Interviewer: What is the target?

Designer: A DUF2249 domain-containing protein from Pseudomonadota, possibly just one domain of it. The site is a mostly helical surface with a short stretch of loop, mixing hydrophobic and charged side chains. All structures and binding effects here are computed predictions and should not be taken as measurements.

Interviewer: The target sequence is MPSHELDLRHLEAPEPMVRALDAANRLAPGGAVAIVAPRLPRPLLMELAHMGFDAEPEEAQADGSVRVVIRRPDDAETAA

The starting binder, a nanobody numbered sequentially rather than by an antibody scheme, is EVQLVESGGGLVQAGGSLRLSCVASGITLRNAVMAWYRQPPGNERDWVATIYTVGTEYADSVKGRFTVSRDNAKNTLYLQMNSLEPEDTATYYCWDVQKKIWGQGTLVTVSS

The predicted pose of the binder on its target:
Amino acid sequence: MPSHELDLRHLEAPEPMVRALDAANRLAPGGAVAIVAPRLPRPLLMELAHMGFDAEPEEAQADGSVRVVIRRPDDAETAA
Amino acid sequence: EVQLVESGGGLVQAGGSLRLSCVASGITLRNAVMAWYRQPPGNERDWVATIYTVGTEYADSVKGRFTVSRDNAKNTLYLQMNSLEPEDTATYYCWDVQKKIWGQGTLVTVSS
Repeated sequence: MPSHELDLRHLEAPEPMVRALDAANRLAPGGAVAIVAPRLPRPLLMELAHMGFDAEPEEAQADGSVRVVIRRPDDAETAA
Repeated sequence: EVQLVESGGGLVQAGGSLRLSCVASGITLRNAVMAWYRQPPGNERDWVATIYTVGTEYADSVKGRFTVSRDNAKNTLYLQMNSLEPEDTATYYCWDVQKKIWGQGTLVTVSS
């Protein structure tokens, strides 16, 4: 599903975190969205894990930015 | 039914300090992303600070002067404001980022 990604590199605080959390909260079970942060966003990753999402950072890009794929577990998979 | 109630506002001279409180009910602050905003008279609300479960962020205009914190045992969010300036005059609001709920606000007036 993440054929679209949210580029958060140009946003000023608090918008990158707000936008990422909003996007995660809109996911359907089993859904995913990608974000691009200007660097590895450790607070966001920990917050998403606390909320029950999977957040997988990719290797840093040439400009130091990090793409993170956020996935909401499928309700059936979570129950199993 | 989240409720947020701010307090601690008042009149203070420039250079002074105040600590604002935001008491939450209906949520556990340990698990919440919370923010402080302020609305100067006749202006839009401006972001002040955000506290995550594991970190904080501040607007440039307040960095080094304001500190956001929480007391999970009291379910209370704090904003310590030091070196206050007249431009800090505003109604201060706490905000639950995920639930999109505002408190009622507490007025801070900084006189020269």

How do they meet?

Designer: The binder's framework Trp47 rests on the target's Ala13 and Pro14, and Val33 in CDR1 meets Glu47. In CDR2, Tyr52 lies against Met17, Thr53 hydrogen-bonds to Glu47 and Val54 touches Met46. In CDR3, Gln98 meets Met51 and Lys100 forms a salt bridge with Asp22. This is our first reference, the design a variant must beat.

Interviewer: Take V54T+V97F. The binder's Val54 touches Met46, and Val97 in CDR3 grazes the target's Val18.

Designer: The variant is predicted to bind worse, with no reliable placement on the target. A hydroxyl may not suit Met46, or phenylalanine may be too bulky, but the mutations cannot be separated.

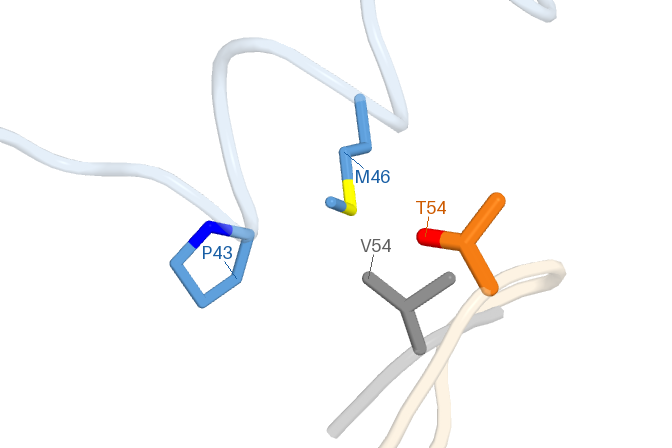
V54T near the target's Pro43 and Met46, with the old side chain gray, the new one orange and target residues blue. In every panel, a dashed line is a polar contact in that particular model; the description keeps to bonds found in a majority of the models.

Interviewer: What about G55S? Gly55 in CDR2 has no lasting contact.

Designer: It comes out ahead in the prediction and becomes the reference. Ser55 brushes the target's Pro43, while Thr53 loses some packing against Glu47. Those small changes explain little, though serine may steady the loop.

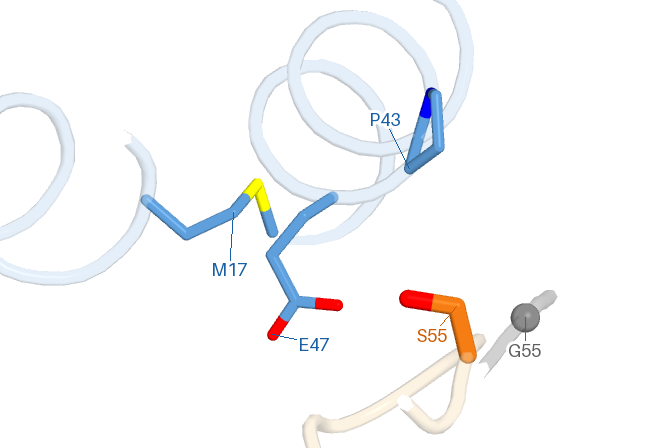
G55S with the target's Met17, Pro43 and Glu47.

Interviewer: And Y52N+V54T? Tyr52 now covers the target's Met17 and Leu21, while Val54 touches Met46 and bonds to Glu47 through its backbone.

Designer: That is predicted to bind far worse, and its position is uncertain. Both mutations make hydrophobic contacts more polar, which could be the cost.

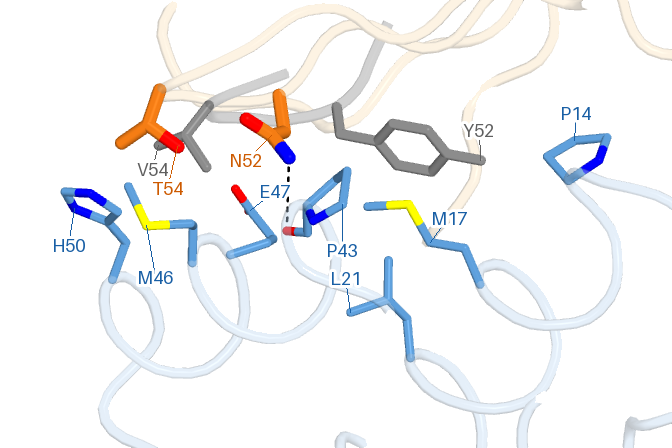
Y52N+V54T with target residues including Met17, Leu21, Met46 and Glu47.

Interviewer: E57K reverses a CDR2 charge. Glu57 only skims the target's Ala13, Pro14 and Met17.

Designer: The prediction puts it far behind, without a dependable docking position. Such light contacts don't explain that, but this mutation stands alone, so the position evidently matters.

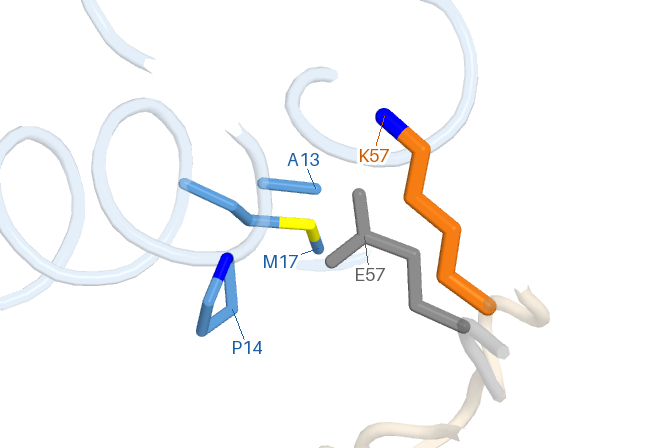
E57K beside the target's Ala13, Pro14 and Met17.

Interviewer: How does T53I fare? Thr53 bonds to the target's Glu47 through backbone and side chain, and leans on His50.

Designer: It is predicted to bind better and is carried forward. Ile53 keeps the backbone bond and the His50 contact, while Ser55 gains backbone and side-chain bonds to Glu47. Serine seems to take over the polar role, leaving isoleucine to supply a greasier surface against His50.

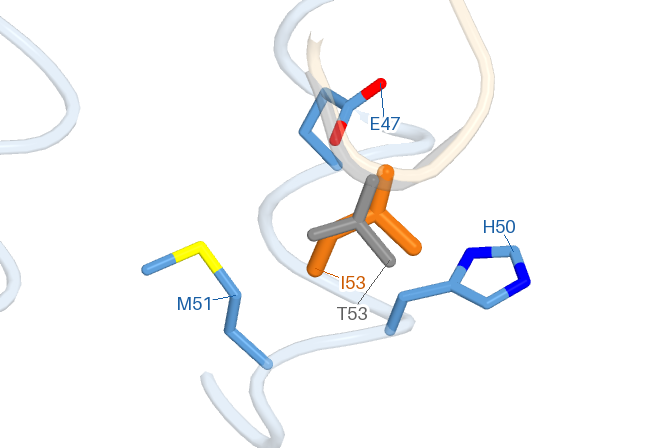
T53I with the target's Glu47, His50 and Met51.

Interviewer: Consider Y52E+I53F. Tyr52 now lies against the target's Met17, Leu21 and Glu47, and Ile53 against Glu47 and His50.

Designer: This pair comes out far behind in the prediction, with no trustworthy arrangement. Glutamate would put a negative charge among hydrophobic residues and near Glu47, though phenylalanine may share the blame.

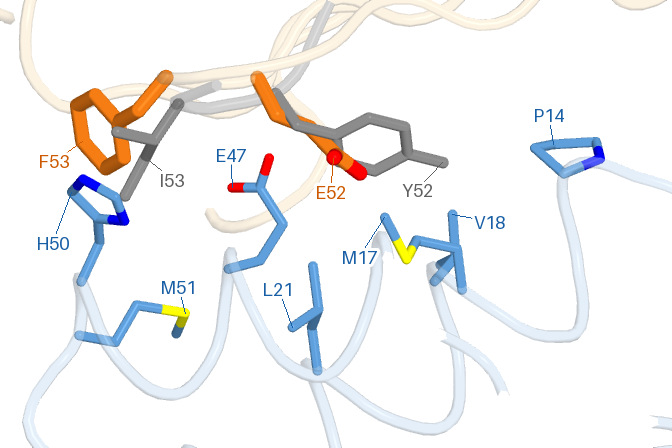
Y52E+I53F laid onto the earlier design's pose, with target residues including Met17, Leu21, Glu47 and His50.

Interviewer: What if I53D alone replaces the isoleucine at Glu47 and His50?

Designer: Then the nanobody is predicted to bind worse. Asp53 keeps the backbone bond but loses His50 and brings its charge close to Glu47. Repulsion and lost packing probably outweigh the contacts gained by Ser55 with Pro43 and by Glu57 with Met17 and Pro43.

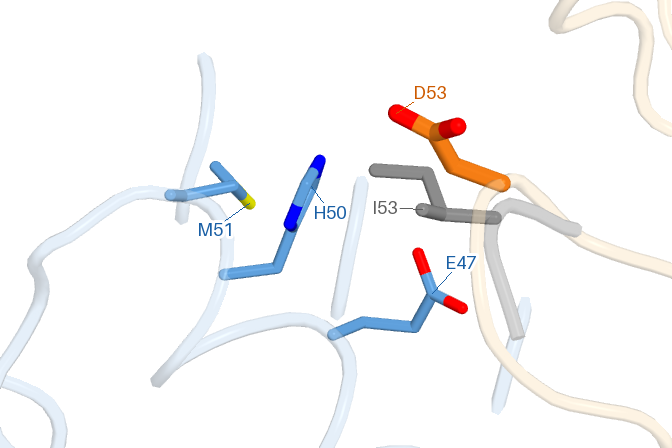
I53D with the target's Glu47, His50 and Met51.

Interviewer: Next is S55E+K100H. Ser55 bonds to the target's Glu47, and Lys100 in this reference sits near the similarly charged Arg26.

Designer: The variant falls far behind in the prediction. Glu55 touches Pro43 and keeps the backbone bond to Glu47 but loses the side-chain bond, and His100 finds no stable partner. An acid beside Glu47 is a plausible cause, although it isn't isolated.

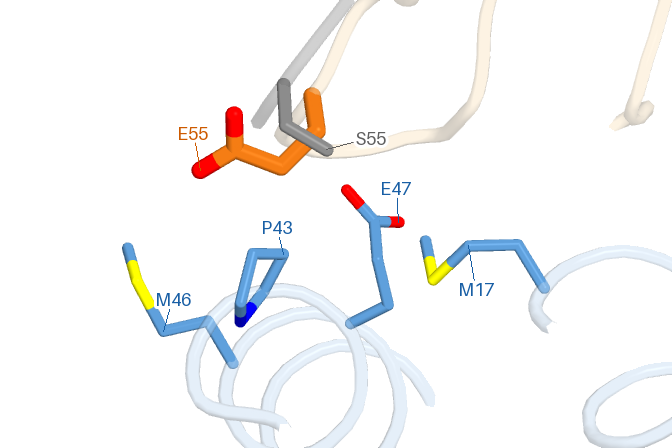
S55E with the target's Met17, Pro43, Met46 and Glu47.

Interviewer: And Y52M+V54Y? Tyr52 spans the target's Met17, Leu21 and Glu47. Val54 now nestles against Met46, Glu47 and His50, with its backbone bond to Glu47.

Designer: It is predicted to bind far worse, and no convincing complex emerges. Methionine may not replace a flat ring, or tyrosine may crowd the valine's space.

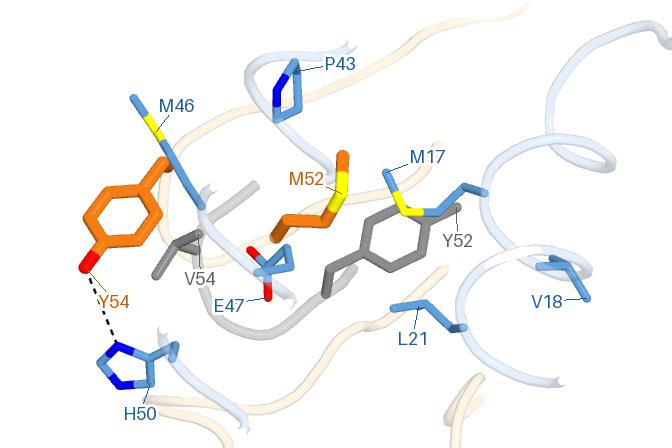
Y52M+V54Y with target residues including Met17, Leu21, Met46 and His50.

Interviewer: K100W removes the positive charge near the target's Arg26. What happens?

Designer: It comes out behind in the prediction. Trp100 makes no persistent contact, so relieving an apparent repulsion isn't enough. The contacts don't show why lysine is preferred.

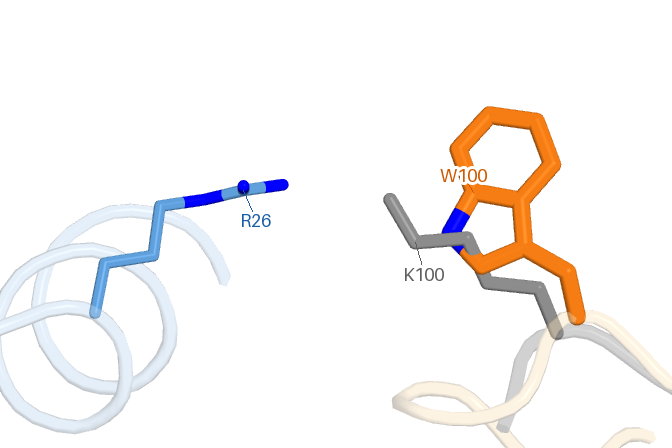
K100W near the target's Arg26.

Interviewer: What of T50S+Y52L? Thr50 in CDR2 grazes the target's Pro14, and Tyr52 covers Met17, Leu21 and Glu47.

Designer: Predicted binding is far worse, with the placement unresolved. Leucine is hydrophobic but shorter than tyrosine and may not span that patch. The serine's share is unknown.

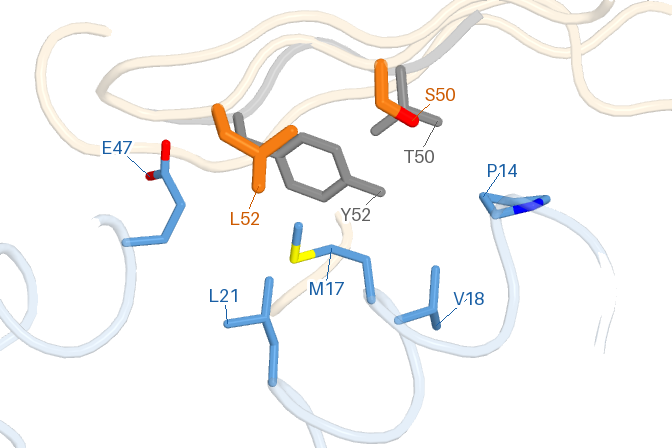
T50S+Y52L with target residues including Pro14, Met17 and Leu21.

Interviewer: T50F+I53S changes the same light Pro14 contact, along with the isoleucine against the target's Glu47 and His50.

Designer: The prediction leaves it far behind and gives no firm orientation. Phenylalanine might not fit by Pro14, and serine offers His50 little surface.

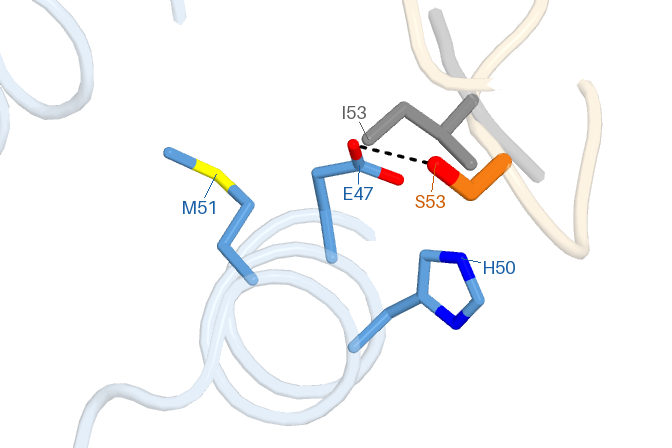
I53S with the target's Glu47, His50 and Met51.

Interviewer: How about Y52R+V54A? That replaces the ring over the target's Met17, Leu21 and Glu47, and the valine by Met46, Glu47 and His50.

Designer: It is predicted to bind far worse, with no well-defined fit. Arginine could in principle pair with Glu47, but its charge would likely sit poorly by Met17 and Leu21, and alanine may leave a gap.

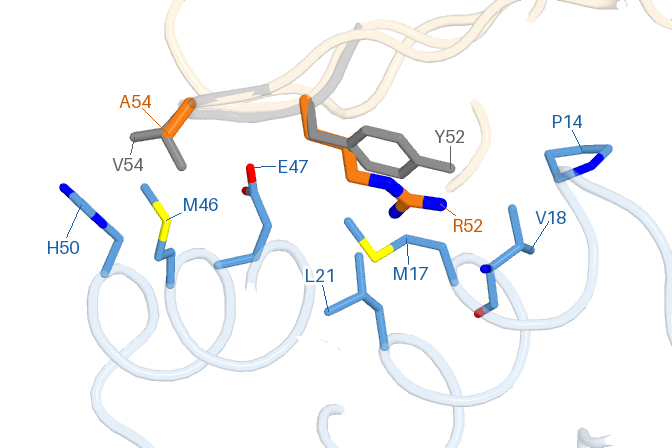
Y52R+V54A laid onto the earlier design's pose, with target residues including Met17, Leu21, Met46 and Glu47.

Interviewer: And Y52L+S55G, altering that same tyrosine and the serine bonded to the target's Glu47?

Designer: This lands far behind in the prediction, and where it sits is unclear. Glycine cannot make serine's side-chain bond, but the starting design docks with Gly55, which casts suspicion on the loss of tyrosine.

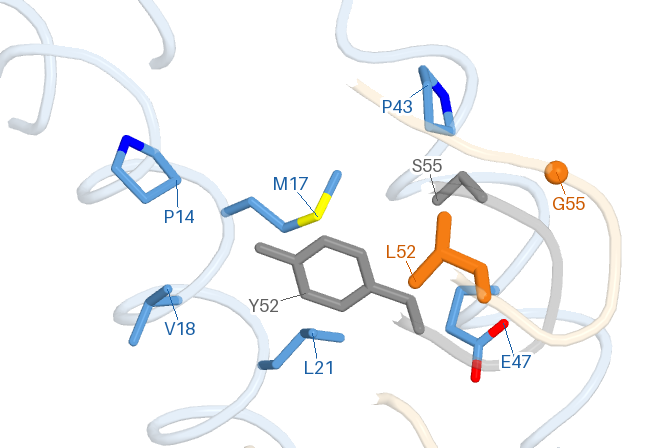
Y52L+S55G with target residues including Met17, Leu21, Pro43 and Glu47.

Interviewer: Now I53H+S55N. Ile53 touches the target's His50, and both old residues bond to Glu47.

Designer: It is predicted to bind better and becomes the reference. His53 keeps the old contacts, adds a side-chain bond to Glu47 and reaches Met51. Asn55 retains the Glu47 bonds, rests against Pro43 and hydrogen-bonds to its backbone. Uncharged hydrogen-bond donors seem to suit this spot, though neither mutation can claim the gain alone.

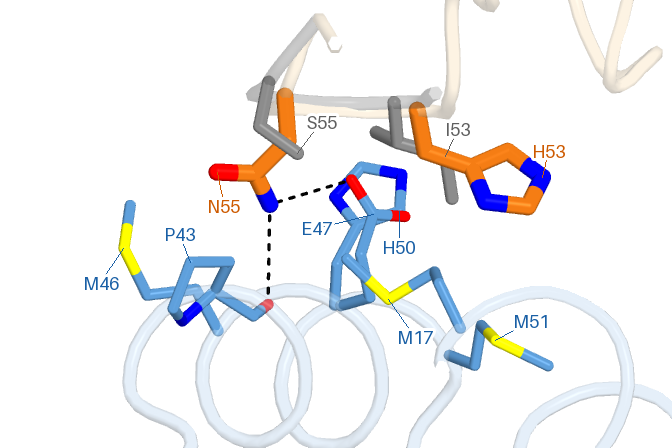
I53H+S55N with target residues including Pro43, Glu47, His50 and Met51.

Interviewer: What about H53I+Q98F? His53 engages the target's Glu47, His50 and Met51, while Gln98 now just brushes Asn25.

Designer: The variant comes out ahead in the prediction and is kept. Ile53 holds the backbone bond and His50 but gives up Met51 and the side-chain bond. Phe98 settles against Leu21 and Asp22, plausibly extending the hydrophobic cover beside Tyr52. Their separate contributions are unknown.

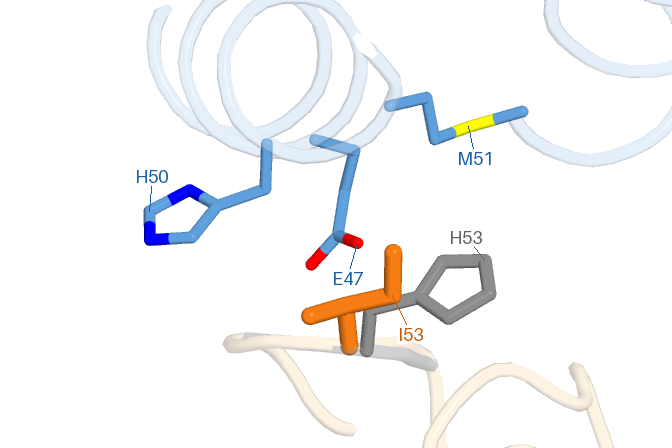
H53I with the target's Glu47, His50 and Met51.

Interviewer: Which design is best overall?

Designer: That one, carrying T53I+G55N+Q98F relative to the start. It is predicted to bind far better than the starting nanobody, with a confidently modelled interface. Its sequence is EVQLVESGGGLVQAGGSLRLSCVASGITLRNAVMAWYRQPPGNERDWVATIYIVNTEYADSVKGRFTVSRDNAKNTLYLQMNSLEPEDTATYYCWDVFKKIWGQGTLVTVSS

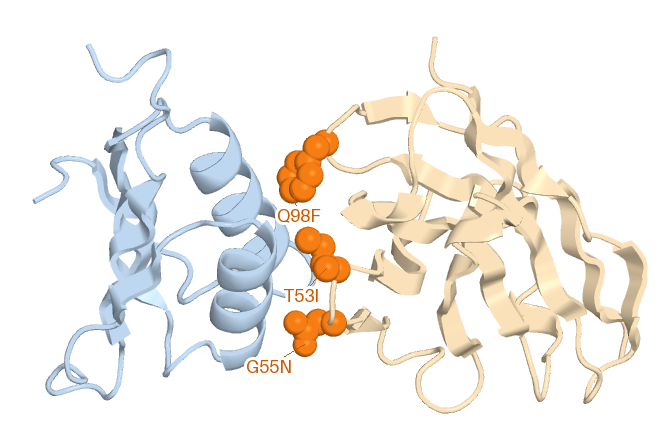
The whole final complex, with the target pale blue, the binder pale orange and side chains that differ from the start as orange spheres.

Interviewer: So what does this target want from a binder?

Designer: The predictions favor a CDR2 that surrounds the target's Glu47 with hydrogen bonds from the backbone at 53, 54 and 55 and from a neutral polar side chain at 55. Asparagine there also reaches Pro43. Position 53 suits isoleucine against His50, with histidine also workable alongside Asn55.

Around that, they favor hydrophobic cover: the binder's Tyr52 over Met17 and Leu21, Val54 by Met46, Trp47 on Ala13 and Pro14, Val97 at Val18, and Phe98 against Leu21 and Asp22. Every variant replacing Tyr52 or Val54 falls behind, though always with a second mutation present. The predictions argue against acidic side chains near Glu47, lysine in place of Glu57 and tryptophan in place of Lys100.